How does a small protein grip a site that mixes exposed backbone, oily side chains and charged groups? Polar atoms need new partners when they give up water, while hydrocarbon surfaces need a snug cover. That is the problem posed by YhcF, a GntR-family DNA-binding transcriptional regulator from Arcanobacterium phocae.

The target sequence is: MESEPHIIVIDNSQNALPPYKQIRSQVASMIVAGHLSSGHVLPTIRDLARDLRLAPGTITRAYKELEAEGLVVMAGRRGTMVAETIPENIRVPDEIDQKARDIIEVAKELDFPIERLAAHLRLLARQT

The starting minibinder is: SSEVARMARELGVEVPEEVLSYLDRRDEREALRLLRELRRAIERGDREEAARIALEIARHLARVVARHVPHPGRFAMRFGGGVFLYIPDRPAGQ

Predicted complex (target, then binder):
Amino acid sequence: MESEPHIIVIDNSQNALPPYKQIRSQVASMIVAGHLSSGHVLPTIRDLARDLRLAPGTITRAYKELEAEGLVVMAGRRGTMVAETIPENIRVPDEIDQKARDIIEVAKELDFPIERLAAHLRLLARQT
Amino acid sequence: SSEVARMARELGVEVPEEVLSYLDRRDEREALRLLRELRRAIERGDREEAARIALEIARHLARVVARHVPHPGRFAMRFGGGVFLYIPDRPAGQ
């Protein structure tokens, strides 16, 4: 089964987070999920700024924050690369990952939409 | 594909011409189906549906690009003031 392509969506509405935060969080998610493998060279700051029609400083800030989190390495002329290892504090614990996979399998067997499962988890977490 | 490009422009969907050049006949039919769905959502004023359909269009184009462009395959699509960016997996052949 082919995986669905991950699309980064930058929301420019008045109530949206600043663009650099949106870029940071979504790139981080792609790295953690394995959509961008270790050693992968990210788009240059110049190219990404052009694609998104954002100031290069906005991209620089996003990349620097990713580096501070240990997710990328900014290597000067060699560009910015996904780090060799993902920091432990960002990794999903194995037990959580396994239980998540198990409940997704149950949802598929019952033809229960994944979006509704995610919403239910948020609801239960709030009920503590 | 000139028909996809024309309809995208009509609906305010900005897509690089290079990306559209990779559409085969089947890919083109699917793109047009999604664009017609987008048109209907816009006509109804259903912004949430329009945004969801725009995301589906971006996903369709990403699947096409992934099959045809080994590196760098990256593109940005624009619609409704938003940007839909595809960054491909690690390209074959580095």

At the outset, a binder strand spanning V83 and L85 pairs with the target strand at I8 and I10. A binder helix covers target P5 and I7, while binder R74, A76 and R78 face the region around target D51.

Nothing here is measured experimentally; all structures and binding effects are computed predictions. Each round makes replacements in the current lead, the best binder so far.

Q: What does G81N+I87L do in round 1?

A: The pair is expected to help, and it becomes the current lead. These loop positions flank the binder's pairing strand. N81 keeps a backbone hydrogen bond to target N12 and adds contact with S13, while L87 retains target I8 and P43 and also reaches L36. Binder D89 gains hydrogen bonds to target S37. Broader coverage may explain the gain, though neither replacement is tested alone.

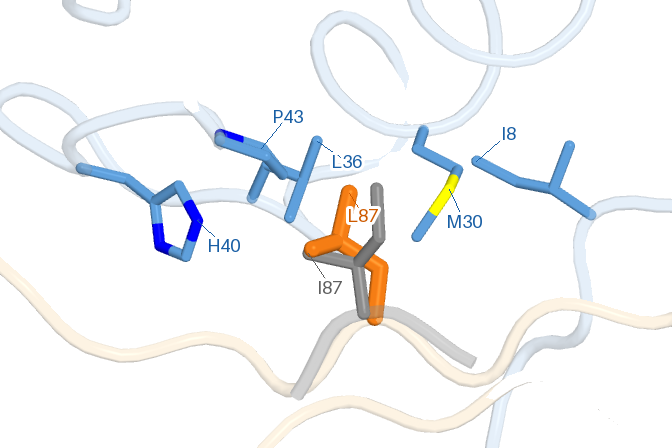
I87L is shown with the old side chain in gray, the new one in orange, and target I8, L36, P43 and their neighbors in blue. The close-ups each come from a single predicted structure, whose polar contacts are dashed; the discussion ignores those that don't recur across predictions.

Q: How does E14K+A62S+R78Y fare in round 2?

A: It is expected to hurt badly, so the current lead stays. No reliable bound arrangement emerges. Previously, binder E14 forms a salt bridge with target R53, A62 rests against target P5, and R78 hydrogen-bonds to the backbone of target D51. Lysine could turn attraction to R53 into repulsion, and tyrosine lacks arginine's array of hydrogen-bond donors, but the effects cannot be separated.

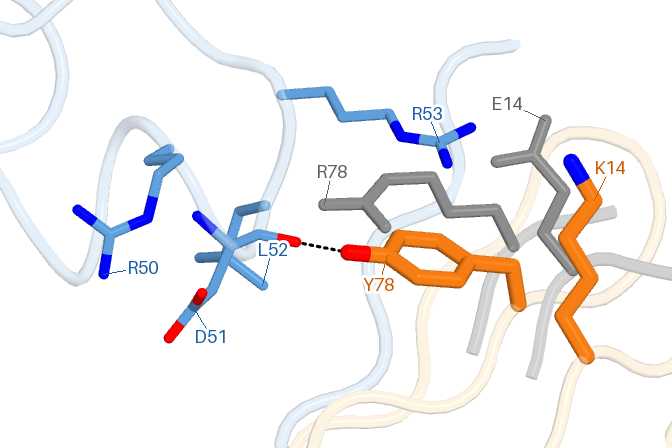
R78Y and E14K are shown with target R50, D51, L52 and R53.

Q: What comes of R74T in round 3?

A: This replacement is expected to help and is carried forward. In a binder loop, R74 forms salt bridges with target D47 and D51 but also sits near the positive R50. T74 keeps contact with target P43 and hydrogen-bonds to D51. Binder L85 now reaches target L48 and D51, and L87 pairs its backbone with target H6, although D89 loses its bonds to target S37. A compact, neutral donor seems to suit this patch of mixed charges better than a long cation.

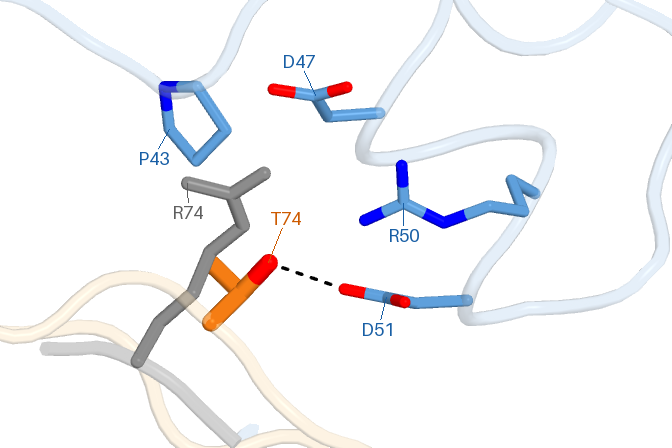
R74T appears beside target P43, D47, R50 and D51.

Q: And A62R+D89N in round 4?

A: The pair is expected to hurt considerably and is dropped. Binder A62 fits against target P5, whereas R62 only grazes E4 and H6. In the binder's tail, N89 gains contact with target H6 and a hydrogen bond to H40. Meanwhile, binder R59, R63 and F84 lose packing against target E4, P5 and I7, respectively, suggesting that arginine's bulk disturbs the seating of the helix.

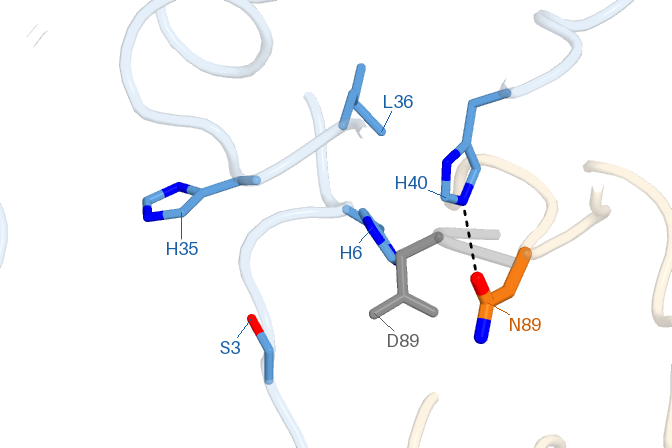
D89N is shown among target S3, H6, H35, L36 and H40.

Q: Round 5 tries G82N+L85Q+P91H. What happens?

A: Together they are expected to help, and all three enter the current lead. On the binder strand, N82 meets target V9, where glycine only skims I10. Q85 keeps leucine's backbone pairing and its contacts with target I8, L48, D51 and L52, while adding a hydrogen bond to D51. In the tail, P91 hardly reaches target H40, but H91 lies against G39 and H40 and hydrogen-bonds to S37.

The backbones of binder F75 and R90 also gain bonds to target D51 and V41, respectively, while F84 and Y86 lose contact with target I7. The richer polar network plausibly outweighs the lost packing, but credit belongs to the set.

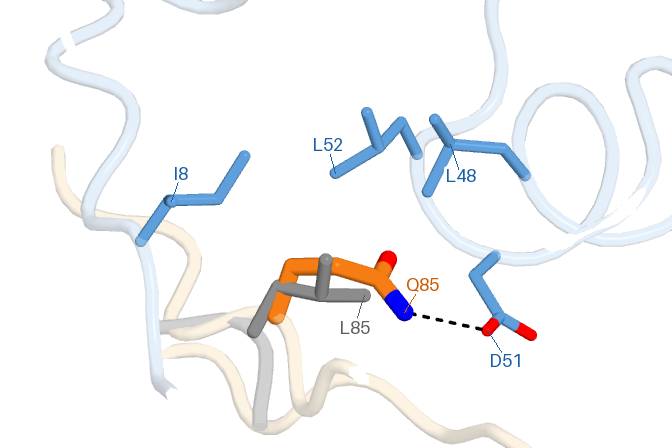
L85Q is shown with target I8, L48, D51 and L52.

Q: What is the effect of Q85W in round 6?

A: Tryptophan is expected to hurt a great deal, so glutamine stays. The backbone still pairs with target I8, and the large ring reaches V27. However, the side-chain hydrogen bond to target D51 disappears, as does the bond from binder F75. Extra hydrophobic contact apparently cannot make up for taking partners away from that carboxylate.

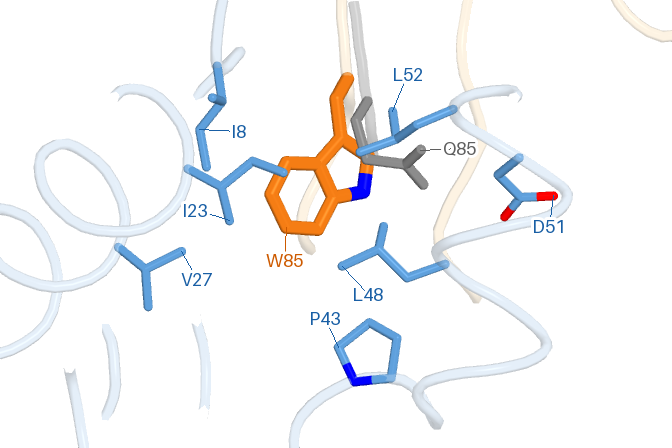
Q85W appears among target residues including I8, V27, L48, D51 and L52.

Q: Where does A58I+Q85S+D89S leave things in round 7?

A: The combination is expected to hurt and is set aside. On the binder helix, I58 makes fuller contact with target I7 than alanine does. S85 keeps its backbone pairing, but loses the hydrogen bond to target D51 and retains packing only with L52. S89 has a lighter touch on target H40. Serine may be too short to do glutamine's job, although this round does not isolate it.

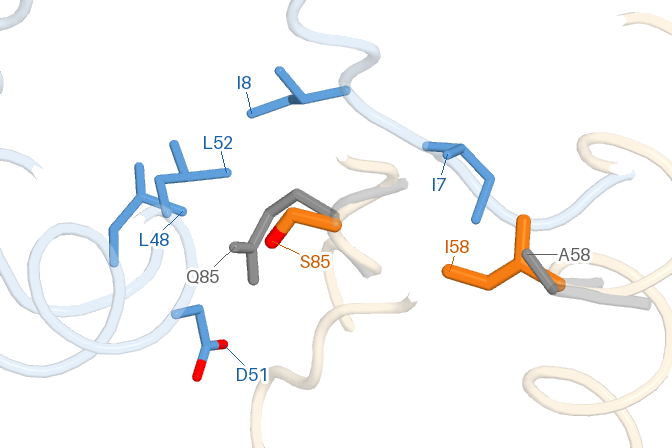
Q85S and A58I are shown with target I7, I8, L48, D51 and L52.

Q: How about Q85R in round 8?

A: Arginine is expected to hurt, leaving the current lead in place. R85 forms a salt bridge with target D51 but gives up side-chain contact with I8. Binder T74 and F75 lose their hydrogen bonds to target D51, and R78 loses its bond to the backbone of target L52. An attractive charge pair seems to come at the price of the surrounding network.

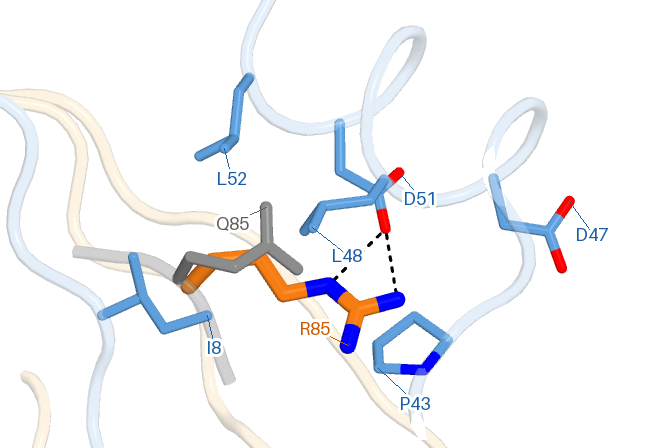
Q85R sits beside target I8, P43, D47, L48, D51 and L52.

Q: What does round 9 show for L55D+L87H?

A: These replacements are expected to hurt severely and are discarded. The variant has no dependable placement on the target. In the current lead, binder L55 covers target I7, while L87 contacts target H6 and P43 and pairs with the H6 backbone. Burying a charge against isoleucine is usually costly, and histidine is more polar than leucine, so either could contribute.

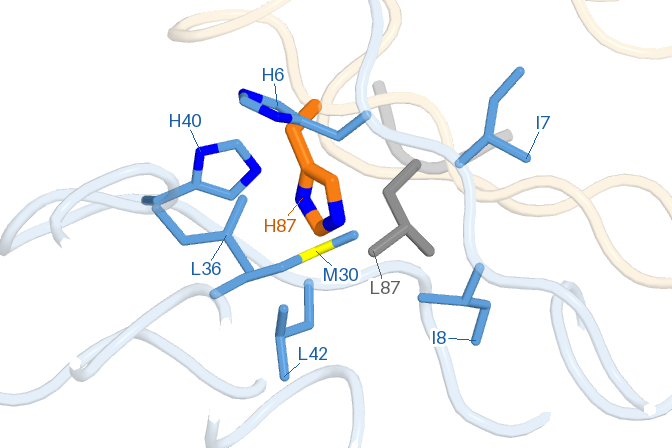
L87H, with the variant laid onto the earlier design's pose, is shown near target H6, I8, L36 and H40.

Q: How does E14R+F84A+H91L perform in round 10?

A: It is expected to hurt greatly and is not kept. How the variant would dock is unclear, so only the old contacts offer clues. The replacements reverse the charge facing target R53, remove the ring against target V9, and eliminate the side chain that hydrogen-bonds to target S37. Any or all of these could matter.

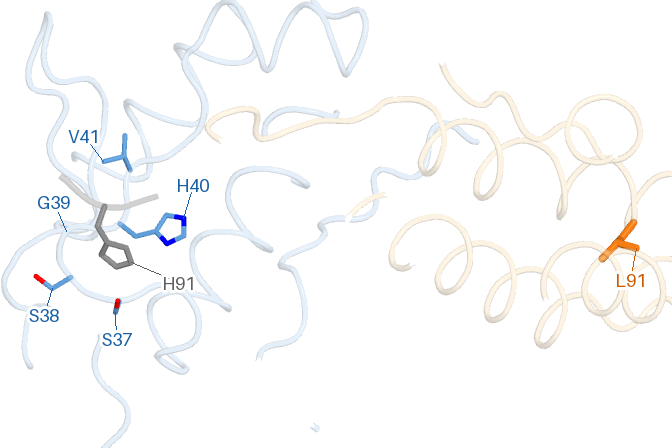
H91L, with the variant overlaid on the earlier design's pose, appears beside target S37 through V41.

Q: What follows from A62V in round 11?

A: It is expected to make little difference, and alanine stays. V62 keeps the contact with target P5 and adds I7, while binder Y86 loses target P5 and H91 loses its hydrogen bond to target S37. There appears to be room for a slightly larger side chain, with gains and losses roughly canceling.

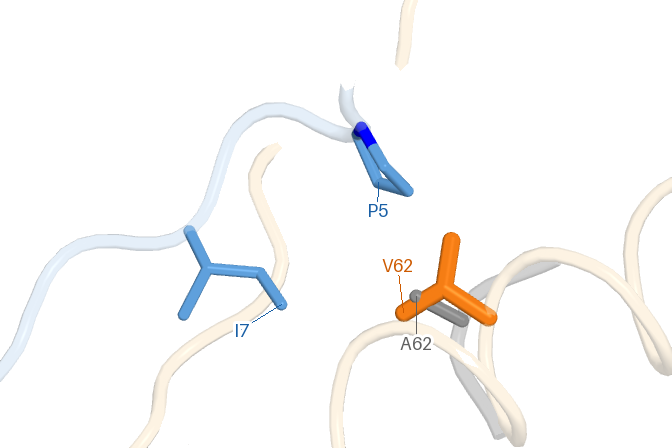
A62V is shown with target P5 and I7.

Q: Round 12 tries P88V. What is the result?

A: Valine is expected to hurt sharply, so proline remains. Binder P88 makes a backbone hydrogen bond to target H40, and the variant yields no convincing complex. That contact alone does not explain the result, since valine also has a backbone carbonyl. Proline's ring may hold the tail in a useful shape as it leaves the strand.

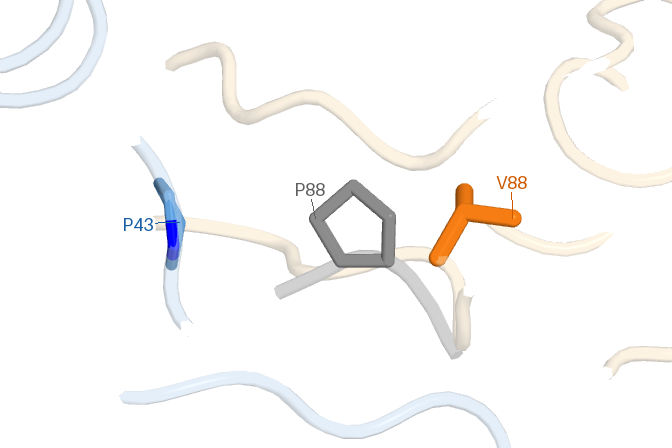
P88V, with the variant laid onto the earlier design's pose, is shown near target P43.

Q: What does A62R do on its own in round 13?

A: It is expected to hurt substantially and is rejected. R62 exchanges alanine's contact with target P5 for E4, H6 and I7. Binder R59 loses target I7, R63 loses target P5, and R78 loses its bond to target L52, although P88 gains contact with target L42 and P43. As in round 4, arginine seems too large for the helix to sit as before.

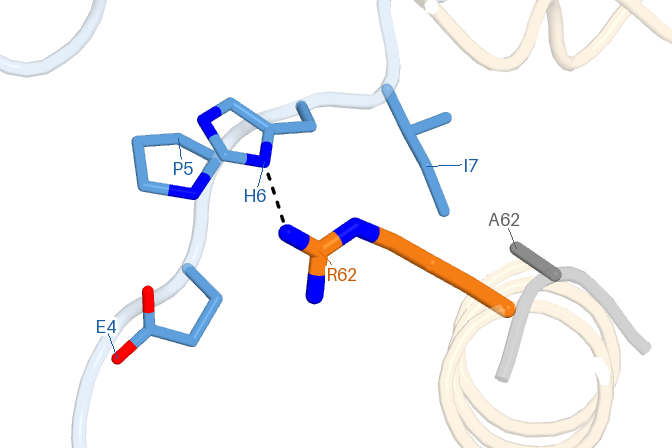
A62R appears with target E4, P5, H6 and I7.

Q: And R59S+R63M+Y86E in round 14?

A: This set is expected to hurt heavily, and the current lead stands. No trustworthy binding geometry is found. All three original residues touch target P5; R59 also meets target I7, and R63 forms a salt bridge with target E4. The replacements shrink the packing surface and make this face more negative near an acidic target residue, both plausible liabilities.

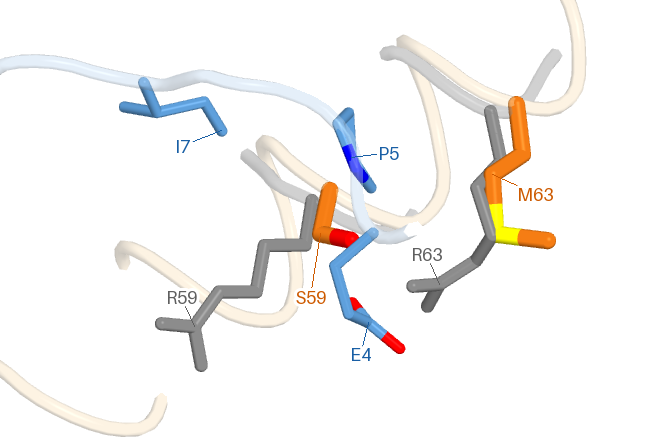
R59S and R63M, with the variant overlaid on the earlier design's pose, are shown with target E4, P5 and I7.

Q: How does A62G fare in round 15?

A: Predicted binding is essentially unchanged, and the replacement is not adopted. Glycine gives up most of alanine's contact with target P5. Binder A58, F84 and Y86 gain contact with target I7 as R59 loses it, so the neighbors appear able to compensate for the missing methyl group.

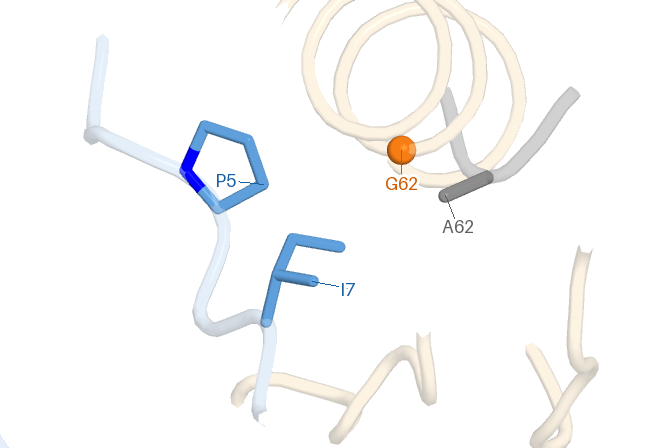
A62G is shown beside target P5 and I7.

Q: What happens with R78F in round 16?

A: Phenylalanine is expected to hurt badly, so arginine is retained. From the binder's first strand, R78 donates hydrogen bonds to the backbone of target D51 and L52, despite the nearby positive R53. A phenyl ring cannot do that. F78 instead pairs its own backbone with target I10 and N12, suggesting a rearranged interface, and binder H91 loses its bond to target S37.

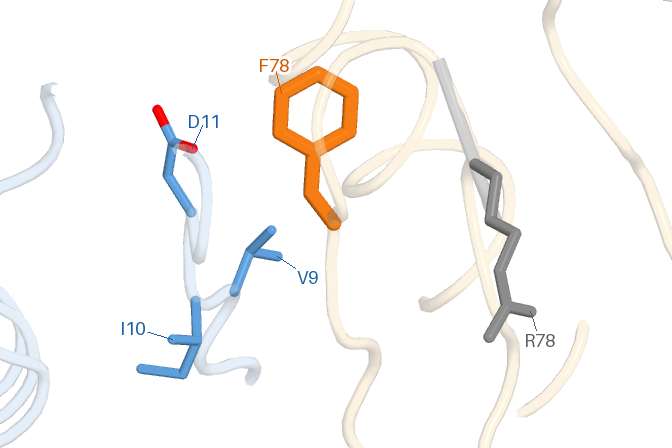
R78F, with the old binder laid onto the new pose, appears with target V9, I10 and D11.

Q: What does R59H+A76K bring in round 17?

A: The pair is expected to hurt markedly, by a large margin, and is dropped. H59 preserves the contacts with target P5 and I7. Binder A76, however, nestles against target D51, whereas K76 puts a positive charge near R53. Binder F75 and R78 also lose their hydrogen bonds to this part of the target. Lysine's size and charge are the likelier cause, though it is not tested alone.

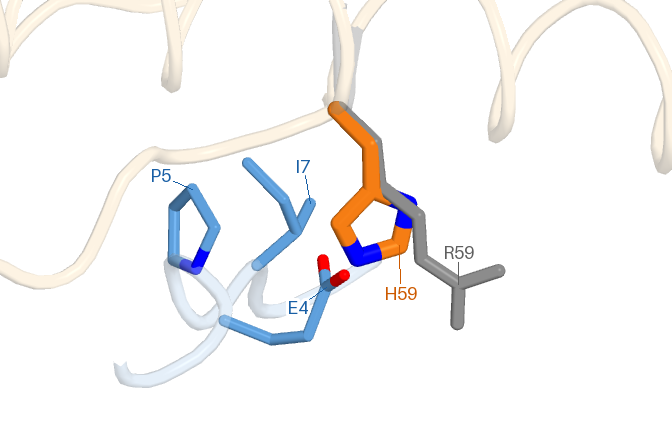
R59H, with the old binder laid onto the new pose, is shown with target E4, P5 and I7.

The best design overall comes from round 5 and carries R74T+G81N+G82N+L85Q+I87L+P91H. It is predicted to bind far better than the start, with a confidently modelled interface.

Its sequence is: SSEVARMARELGVEVPEEVLSYLDRRDEREALRLLRELRRAIERGDREEAARIALEIARHLARVVARHVPHPGTFAMRFGNNVFQYLPDRHAGQ

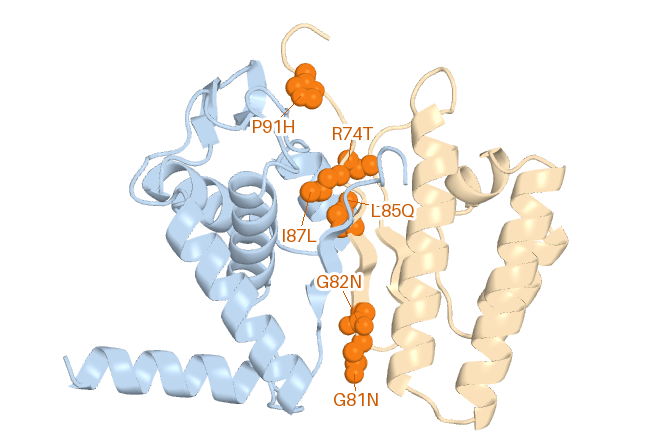
The final complex shows the target in pale blue and the binder in pale orange, with side chains that differ from the start as orange spheres.

The predictions favor a binder built on backbone pairing: binder positions 81, 83, 85 and 87 follow target N12, I10, I8 and H6, and the tail continues along target G39 to V41. In that tail, proline is strongly preferred over valine at 88. N81, N82, L87 and H91 belong to favorable combinations, though their individual worth is unresolved.

Around target D51, the predictions favor well-placed hydrogen-bond donors: compact threonine at binder 74, neutral glutamine at 85, and arginine at 78 reaching the target backbone, with a small alanine at 76. Against target P5 and I7, they favor a small residue at binder 62, where glycine, alanine and valine fare alike. Grouped replacements more tentatively support a hydrophobic binder L55, an acidic E14 facing target R53, and a basic R63 facing target E4.

The choices to avoid, on these predictions, are arginine at binder 62, tryptophan or arginine at 85, and phenylalanine at 78. At this site, a new salt bridge or a bigger hydrophobic surface is a poor trade if it breaks up the hydrogen bonds around target D51.